Researcher: The target is a bacterial AMIN domain-containing protein: MAAACGGPSSRLITVRSPTGSGPVTFEVKNNTDVPINELYMADSAAVEAAKRVDPNSPEGHAIWGADRLTAAIPTGVRVEISVDRPGRYDVRALDRDRREQHVARLNLQAGGRYILELNEGGWRVR

The starting minibinder is: MSEVERIFKYVDENLDKISEEELIKLSKIIAKAAGLSFAYVFNRLKKPEKYADEREEIKKLFQ

The predicted pose of the binder on its target:
Amino acid sequence: MAAACGGPSSRLITVRSPTGSGPVTFEVKNNTDVPINELYMADSAAVEAAKRVDPNSPEGHAIWGADRLTAAIPTGVRVEISVDRPGRYDVRALDRDRREQHVARLNLQAGGRYILELNEGGWRVR
Amino acid sequence: MSEVERIFKYVDENLDKISEEELIKLSKIIAKAAGLSFAYVFNRLKKPEKYADEREEIKKLFQ
Repeated sequence: MAAACGGPSSRLITVRSPTGSGPVTFEVKNNTDVPINELYMADSAAVEAAKRVDPNSPEGHAIWGADRLTAAIPTGVRVEISVDRPGRYDVRALDRDRREQHVARLNLQAGGRYILELNEGGWRVR
Repeated sequence: MSEVERIFKYVDENLDKISEEELIKLSKIIAKAAGLSFAYVFNRLKKPEKYADEREEIKKLFQ
């Protein structure tokens, strides 16, 4: 595969360390070259327990829920994503052509402020 | 009017009160008929403004 693999992987940045109480603040920043069209979040344990389940199937919907975005995230833009409770989450992000990034086991603790940086190196290779 | 078009119309007219369970059921019908993934169809039913163009493409498959 001769695809450009030089971009950094997607990663979670802790902007403010968790205090143990209060809400989780979670943002997604699109550092890729294309809009992020769809975004899904799921409990990491549920994803692991059902790793043979197609995330795009009805069974996958029970784990991942609906697309969380009201609008695509343009390149360079950061949006807040609601996280109802602290926990360990997997995130799936898809562009318009349905290329996917899957970032696993993001630990989002109470009172913390986090940015998930989606980078060009995070796209799954086909 | 095709069954798929009637489903889109029904969901649009009842979006503020349709249950998650019913939306899943209707999404399965369209996904099977159109040869599309469940998640693709579910979001095009649930978010008519975001996906307006893609919804029209789905309906055209049945004209």

Modeller: All structures and outcomes here are computed predictions, untested by experiment.

Researcher: The first mutant is Y40->W, in the binder's third helix, where the tyrosine only grazes target R98. What happens?

Modeller: Predicted binding is reduced. Tryptophan also just grazes R98. Binder E54 gains a salt bridge to target R96, but binder N43 loses its hydrogen bond to the target's D67 backbone. The larger ring may shift the helix.

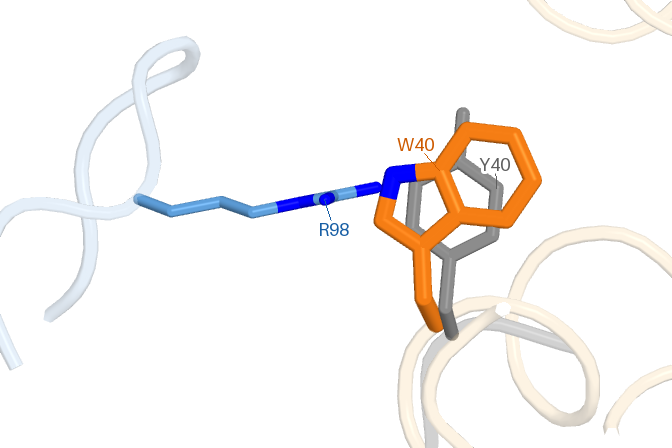
Binder Y40->W beside target R98, with the old side chain gray, the new one orange and target residues blue. Each close-up shows one of several predicted models, with close polar atoms joined by dashes; the discussion ignores those that don't recur across predictions.

Researcher: What about K47->Y? This loop lysine forms a salt bridge with target D67 and hydrogen bonds to the D67 and L69 backbones.

Modeller: Predicted binding is improved, making this the current lead. Tyrosine keeps the D67 backbone bond and packs against D67 and T70. Covering that loop with a ring apparently outweighs the lost polar contacts. Binder R44 also loses both its salt bridge to target E38 and its likely repulsion with R98.

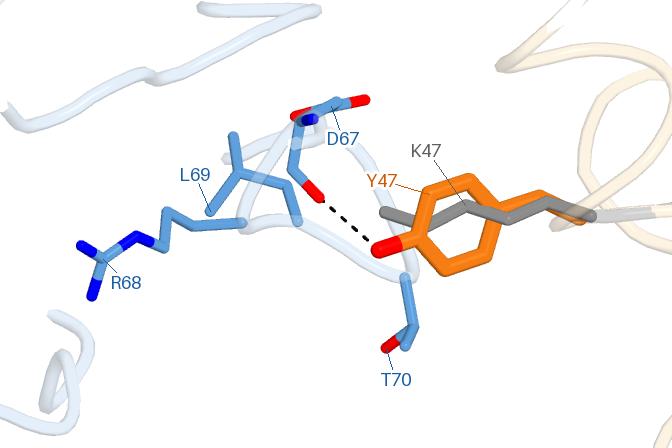
K47->Y beside target D67, R68, L69 and T70.

Researcher: Next is I24->N, in the second helix, where isoleucine rests against target H61.

Modeller: Predicted binding is sharply reduced, with no reliable placement on the target. A small polar amide probably cannot replace the hydrophobic cover on the histidine ring.

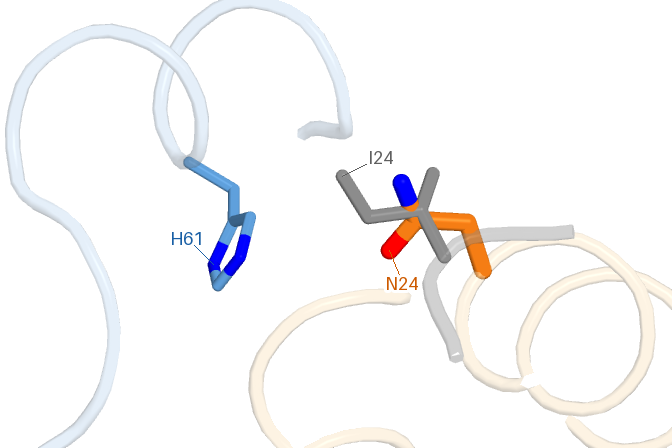
I24->N beside target H61.

Researcher: And Y47->W, replacing the ring against target D67 and T70?

Modeller: It is predicted to bind more weakly. The backbone bond and T70 contact remain, and binder R44 regains its two charged neighbors, but packing against D67 goes. Tyrosine seems to fit this loop better.

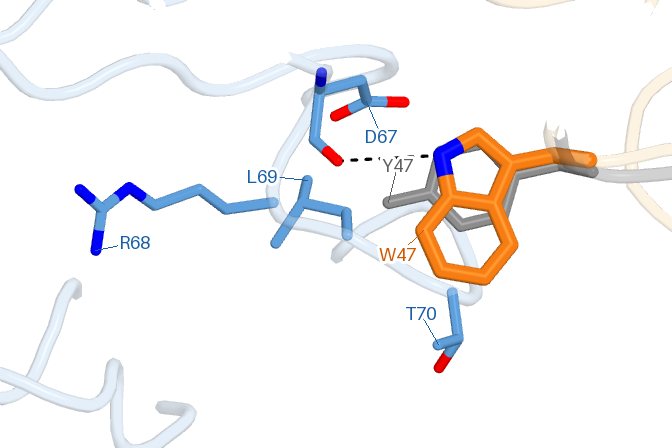
Y47->W beside target D67, R68, L69 and T70.

Researcher: Now take K28->R, A39->H, Y47->P and K50->R together. K28 touches target P58, A39 packs and bonds backbone to backbone with N56, and Y47 covers D67 and T70. K50 pairs with D67, bonds to the target's N37 and L69 backbones, and touches T70 and A71.

Modeller: Predicted binding is greatly reduced, and the complex has no dependable arrangement. Proline removes the ring and constrains the loop, but no single swap can be blamed.

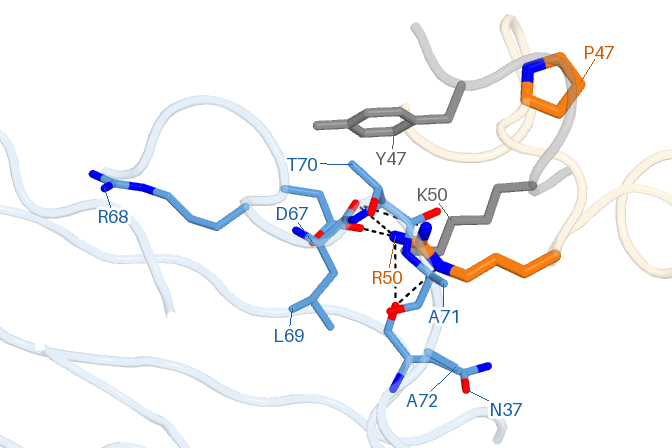
K50->R and Y47->P near target N37 and D67 through A72.

Researcher: How about E20->D, F38->L, N43->I and Y47->D? E20 hydrogen bonds to target H61, F38 packs against S57, P58 and H61, N43 bonds to target Y40, and Y47 lies against D67 and T70.

Modeller: This mutant is predicted to bind far more weakly, and its position is uncertain. Isoleucine cannot make asparagine's hydrogen bond, and aspartate may repel D67, though these effects are not separated.

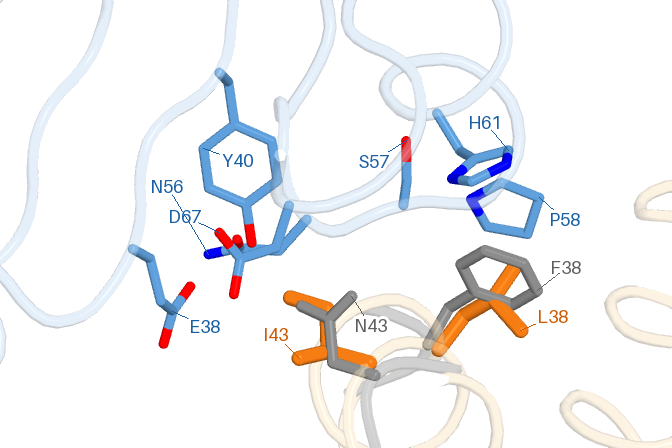
N43->I and F38->L, overlaid on the lead's pose, near target E38, Y40, N56, S57, P58, H61 and D67.

Researcher: What of I24->M, F38->L, Y47->K and K50->N? The first two residues touch target H61, and the others hold the D67 loop.

Modeller: Predicted binding is strongly reduced, without a credible docked structure. Lysine at 47 was compatible with docking in the starting design, so the other swaps probably contribute. Asparagine, for instance, lacks K50's reach and charge.

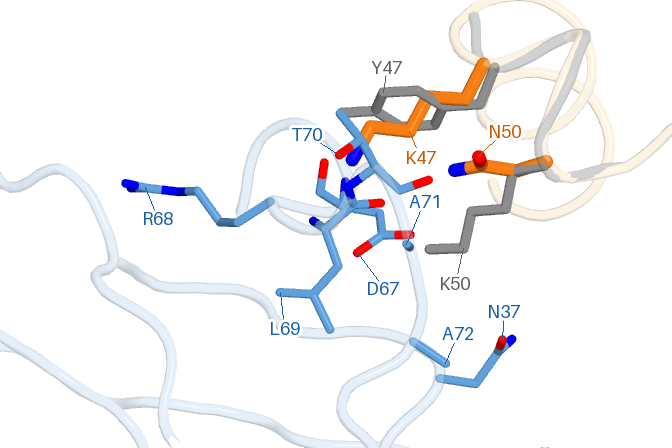
K50->N and Y47->K, overlaid on the lead's pose, near target N37 and D67 through A72.

Researcher: Suppose the isoleucine against target H61 changes alone, as I24->E.

Modeller: It is predicted to bind much more weakly. Glutamate packs against H61 and hydrogen bonds to it, and binder R44 pairs with target E38, but binder Y47 leaves T70. Together with the asparagine result, this suggests that position 24 needs a nonpolar side chain.

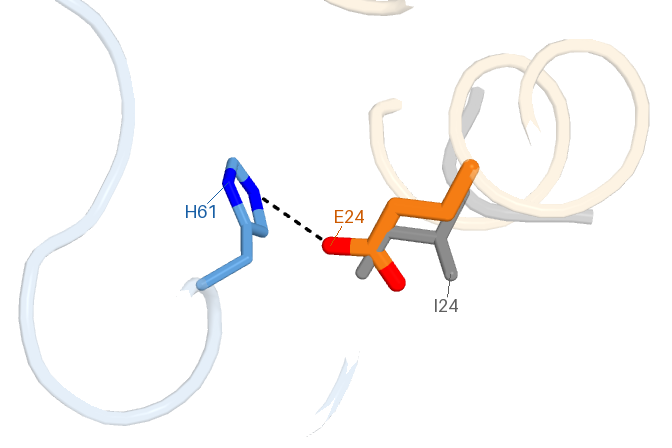
I24->E beside target H61.

Researcher: Consider F38->T, A39->L, N43->R and K50->Y. The old residues contact the target's N56 to H61 stretch, its Y40 and its D67 loop.

Modeller: Predicted binding is heavily reduced, and no trustworthy pose emerges. Losing an aromatic ring and a salt bridge together could explain it, but the individual costs are unknown.

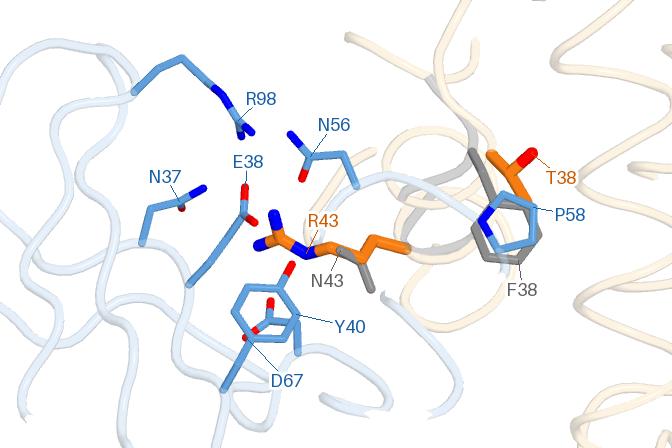
N43->R and F38->T, overlaid on the lead's pose, near target N37, E38, Y40, N56, P58, D67 and R98.

Researcher: Then there are S37->N, A39->Q, F42->Y and K46->L. S37 skims target N56, A39 packs and bonds with it, F42 touches H61 and A66, and K46 touches A66.

Modeller: Predicted binding is improved, and all four enter the current lead. Binder N37 packs against N56. Q39 keeps the N56 contacts, reaches target Y40 and hydrogen bonds to H61. Y42 retains both packing partners, L46 hardly meets A66, and Y47 adds target L69. Glutamine's longer polar reach plausibly helps, but the gain belongs to the set.

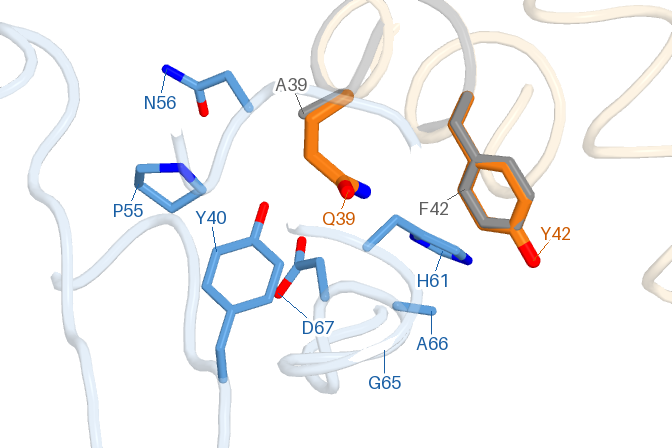
A39->Q and F42->Y near target Y40, P55, N56, H61, G65, A66 and D67.

Researcher: What does L36->K do, at a loop position with no lasting target contact?

Modeller: It is predicted to bind more tightly and becomes the current lead. Lysine makes no lasting contact either, so the contacts do not explain the gain.

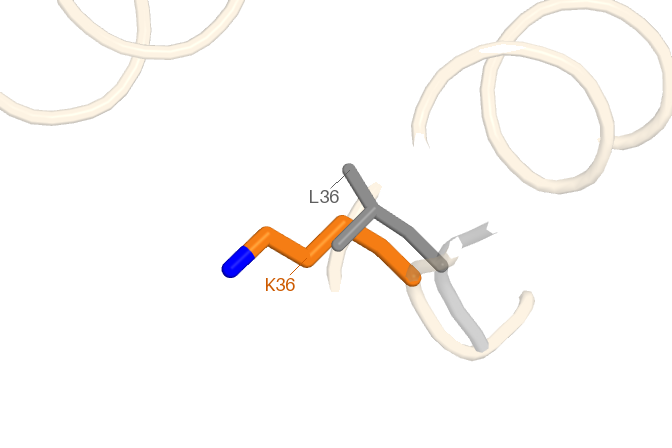
L36->K, with no target residue close enough to draw.

Researcher: And N43->K, where asparagine hydrogen bonds to target Y40?

Modeller: Predicted binding is drastically reduced, leaving no convincing bound arrangement. This swap isolates position 43, and suggests that a short, neutral amide fits where a long, charged chain does not.

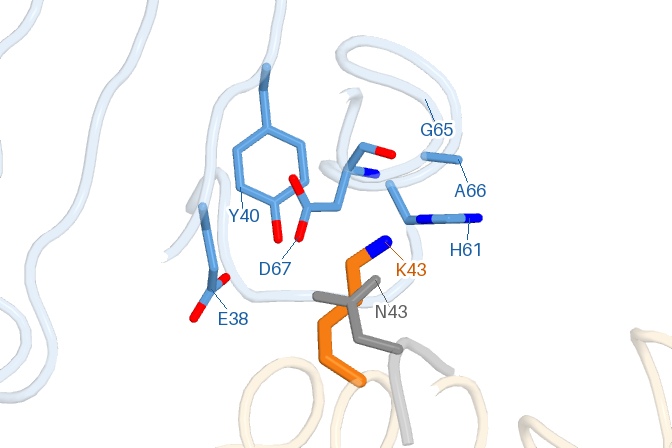
N43->K near target E38, Y40, H61, G65, A66 and D67.

Researcher: F38->Y adds a hydroxyl to the ring against target S57, P58 and H61. How does it fare?

Modeller: It is predicted to bind far more weakly. All three contacts persist, but binder Q39 loses its bond to H61. The hydroxyl may crowd the site or be costly to bury.

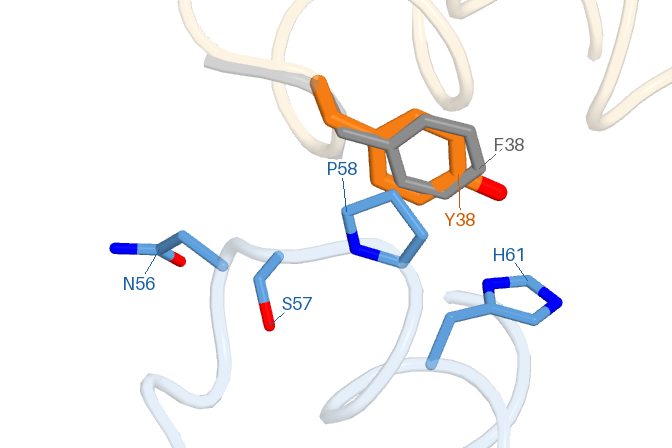
F38->Y beside target N56, S57, P58 and H61.

Researcher: What about E20->L, Q39->R, Y42->W and N43->Q? E20, Q39 and Y42 all contact target H61, while N43 bonds to target Y40.

Modeller: Predicted binding is greatly reduced, and the docking is unresolved. Leucine cannot make E20's hydrogen bond, and three larger side chains may overcrowd the third helix's face. Their shares cannot be told apart.

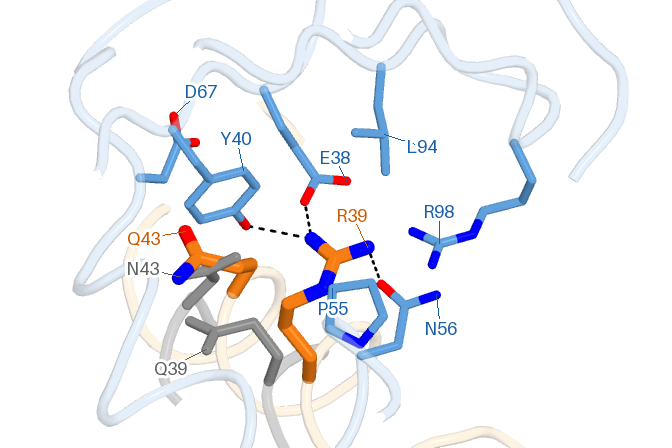
Q39->R and N43->Q near target E38, Y40, P55, N56, D67, L94 and R98.

Researcher: And Y42->S, at the ring touching target H61 and A66?

Modeller: Predicted binding is steeply reduced. Serine holds no steady contact, and binder Q39 loses its H61 bond. The ring probably both fills space and supports that neighboring bond.

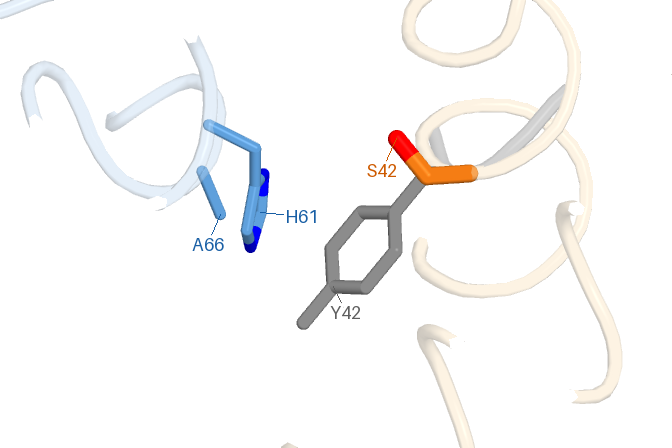
Y42->S beside target H61 and A66.

Researcher: How about Y51->I, in the fourth helix? The tyrosine only brushes target N37, E38 and D67.

Modeller: The mutant is predicted to bind much more weakly. Isoleucine has no persistent contact, and although binder D53 gains a salt bridge to target R96, Y42 leaves A66. Y51 may help position the binder despite its light contact.

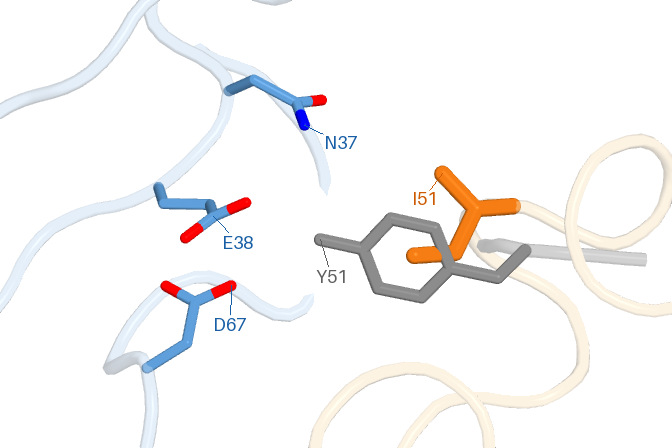
Y51->I near target N37, E38 and D67.

Researcher: Which design is best overall?

Modeller: The one carrying L36->K, S37->N, A39->Q, F42->Y, K46->L and K47->Y. It is predicted to bind far more tightly than the start, with a confidently modelled interface: MSEVERIFKYVDENLDKISEEELIKLSKIIAKAAGKNFQYVYNRLLYPEKYADEREEIKKLFQ

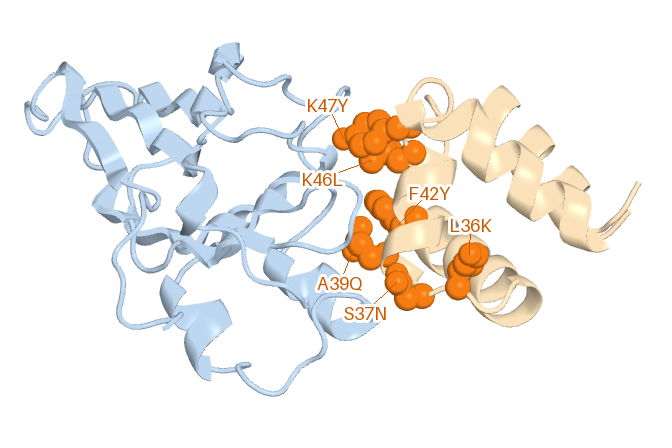
The final complex, with the target pale blue, the binder pale orange and changed side chains as orange spheres.

Researcher: What does this target want from a binder?

Modeller: The predictions favor surrounding target H61 with hydrophobic I24, phenylalanine at 38 and an aromatic ring at 42, alongside hydrogen bonds from E20 and Q39. Nearby, binder K28 and N37 pack against target P58 and N56, and the short amide of N43 bonds to target Y40.

At the target's D67 loop, they favor tyrosine at 47 over lysine or tryptophan. Binder K50 supplies a salt bridge and backbone bonds there, though it is never changed alone. Tyrosine at 51 and lysine at 36 are also preferred, for less clear reasons.

They disfavor polar residues at 24, a hydroxyl on ring 38, tryptophan at 40, serine at 42, lysine at 43 and isoleucine at 51. New salt bridges to target R96 or E38 do not rescue predicted binding when central contacts slip.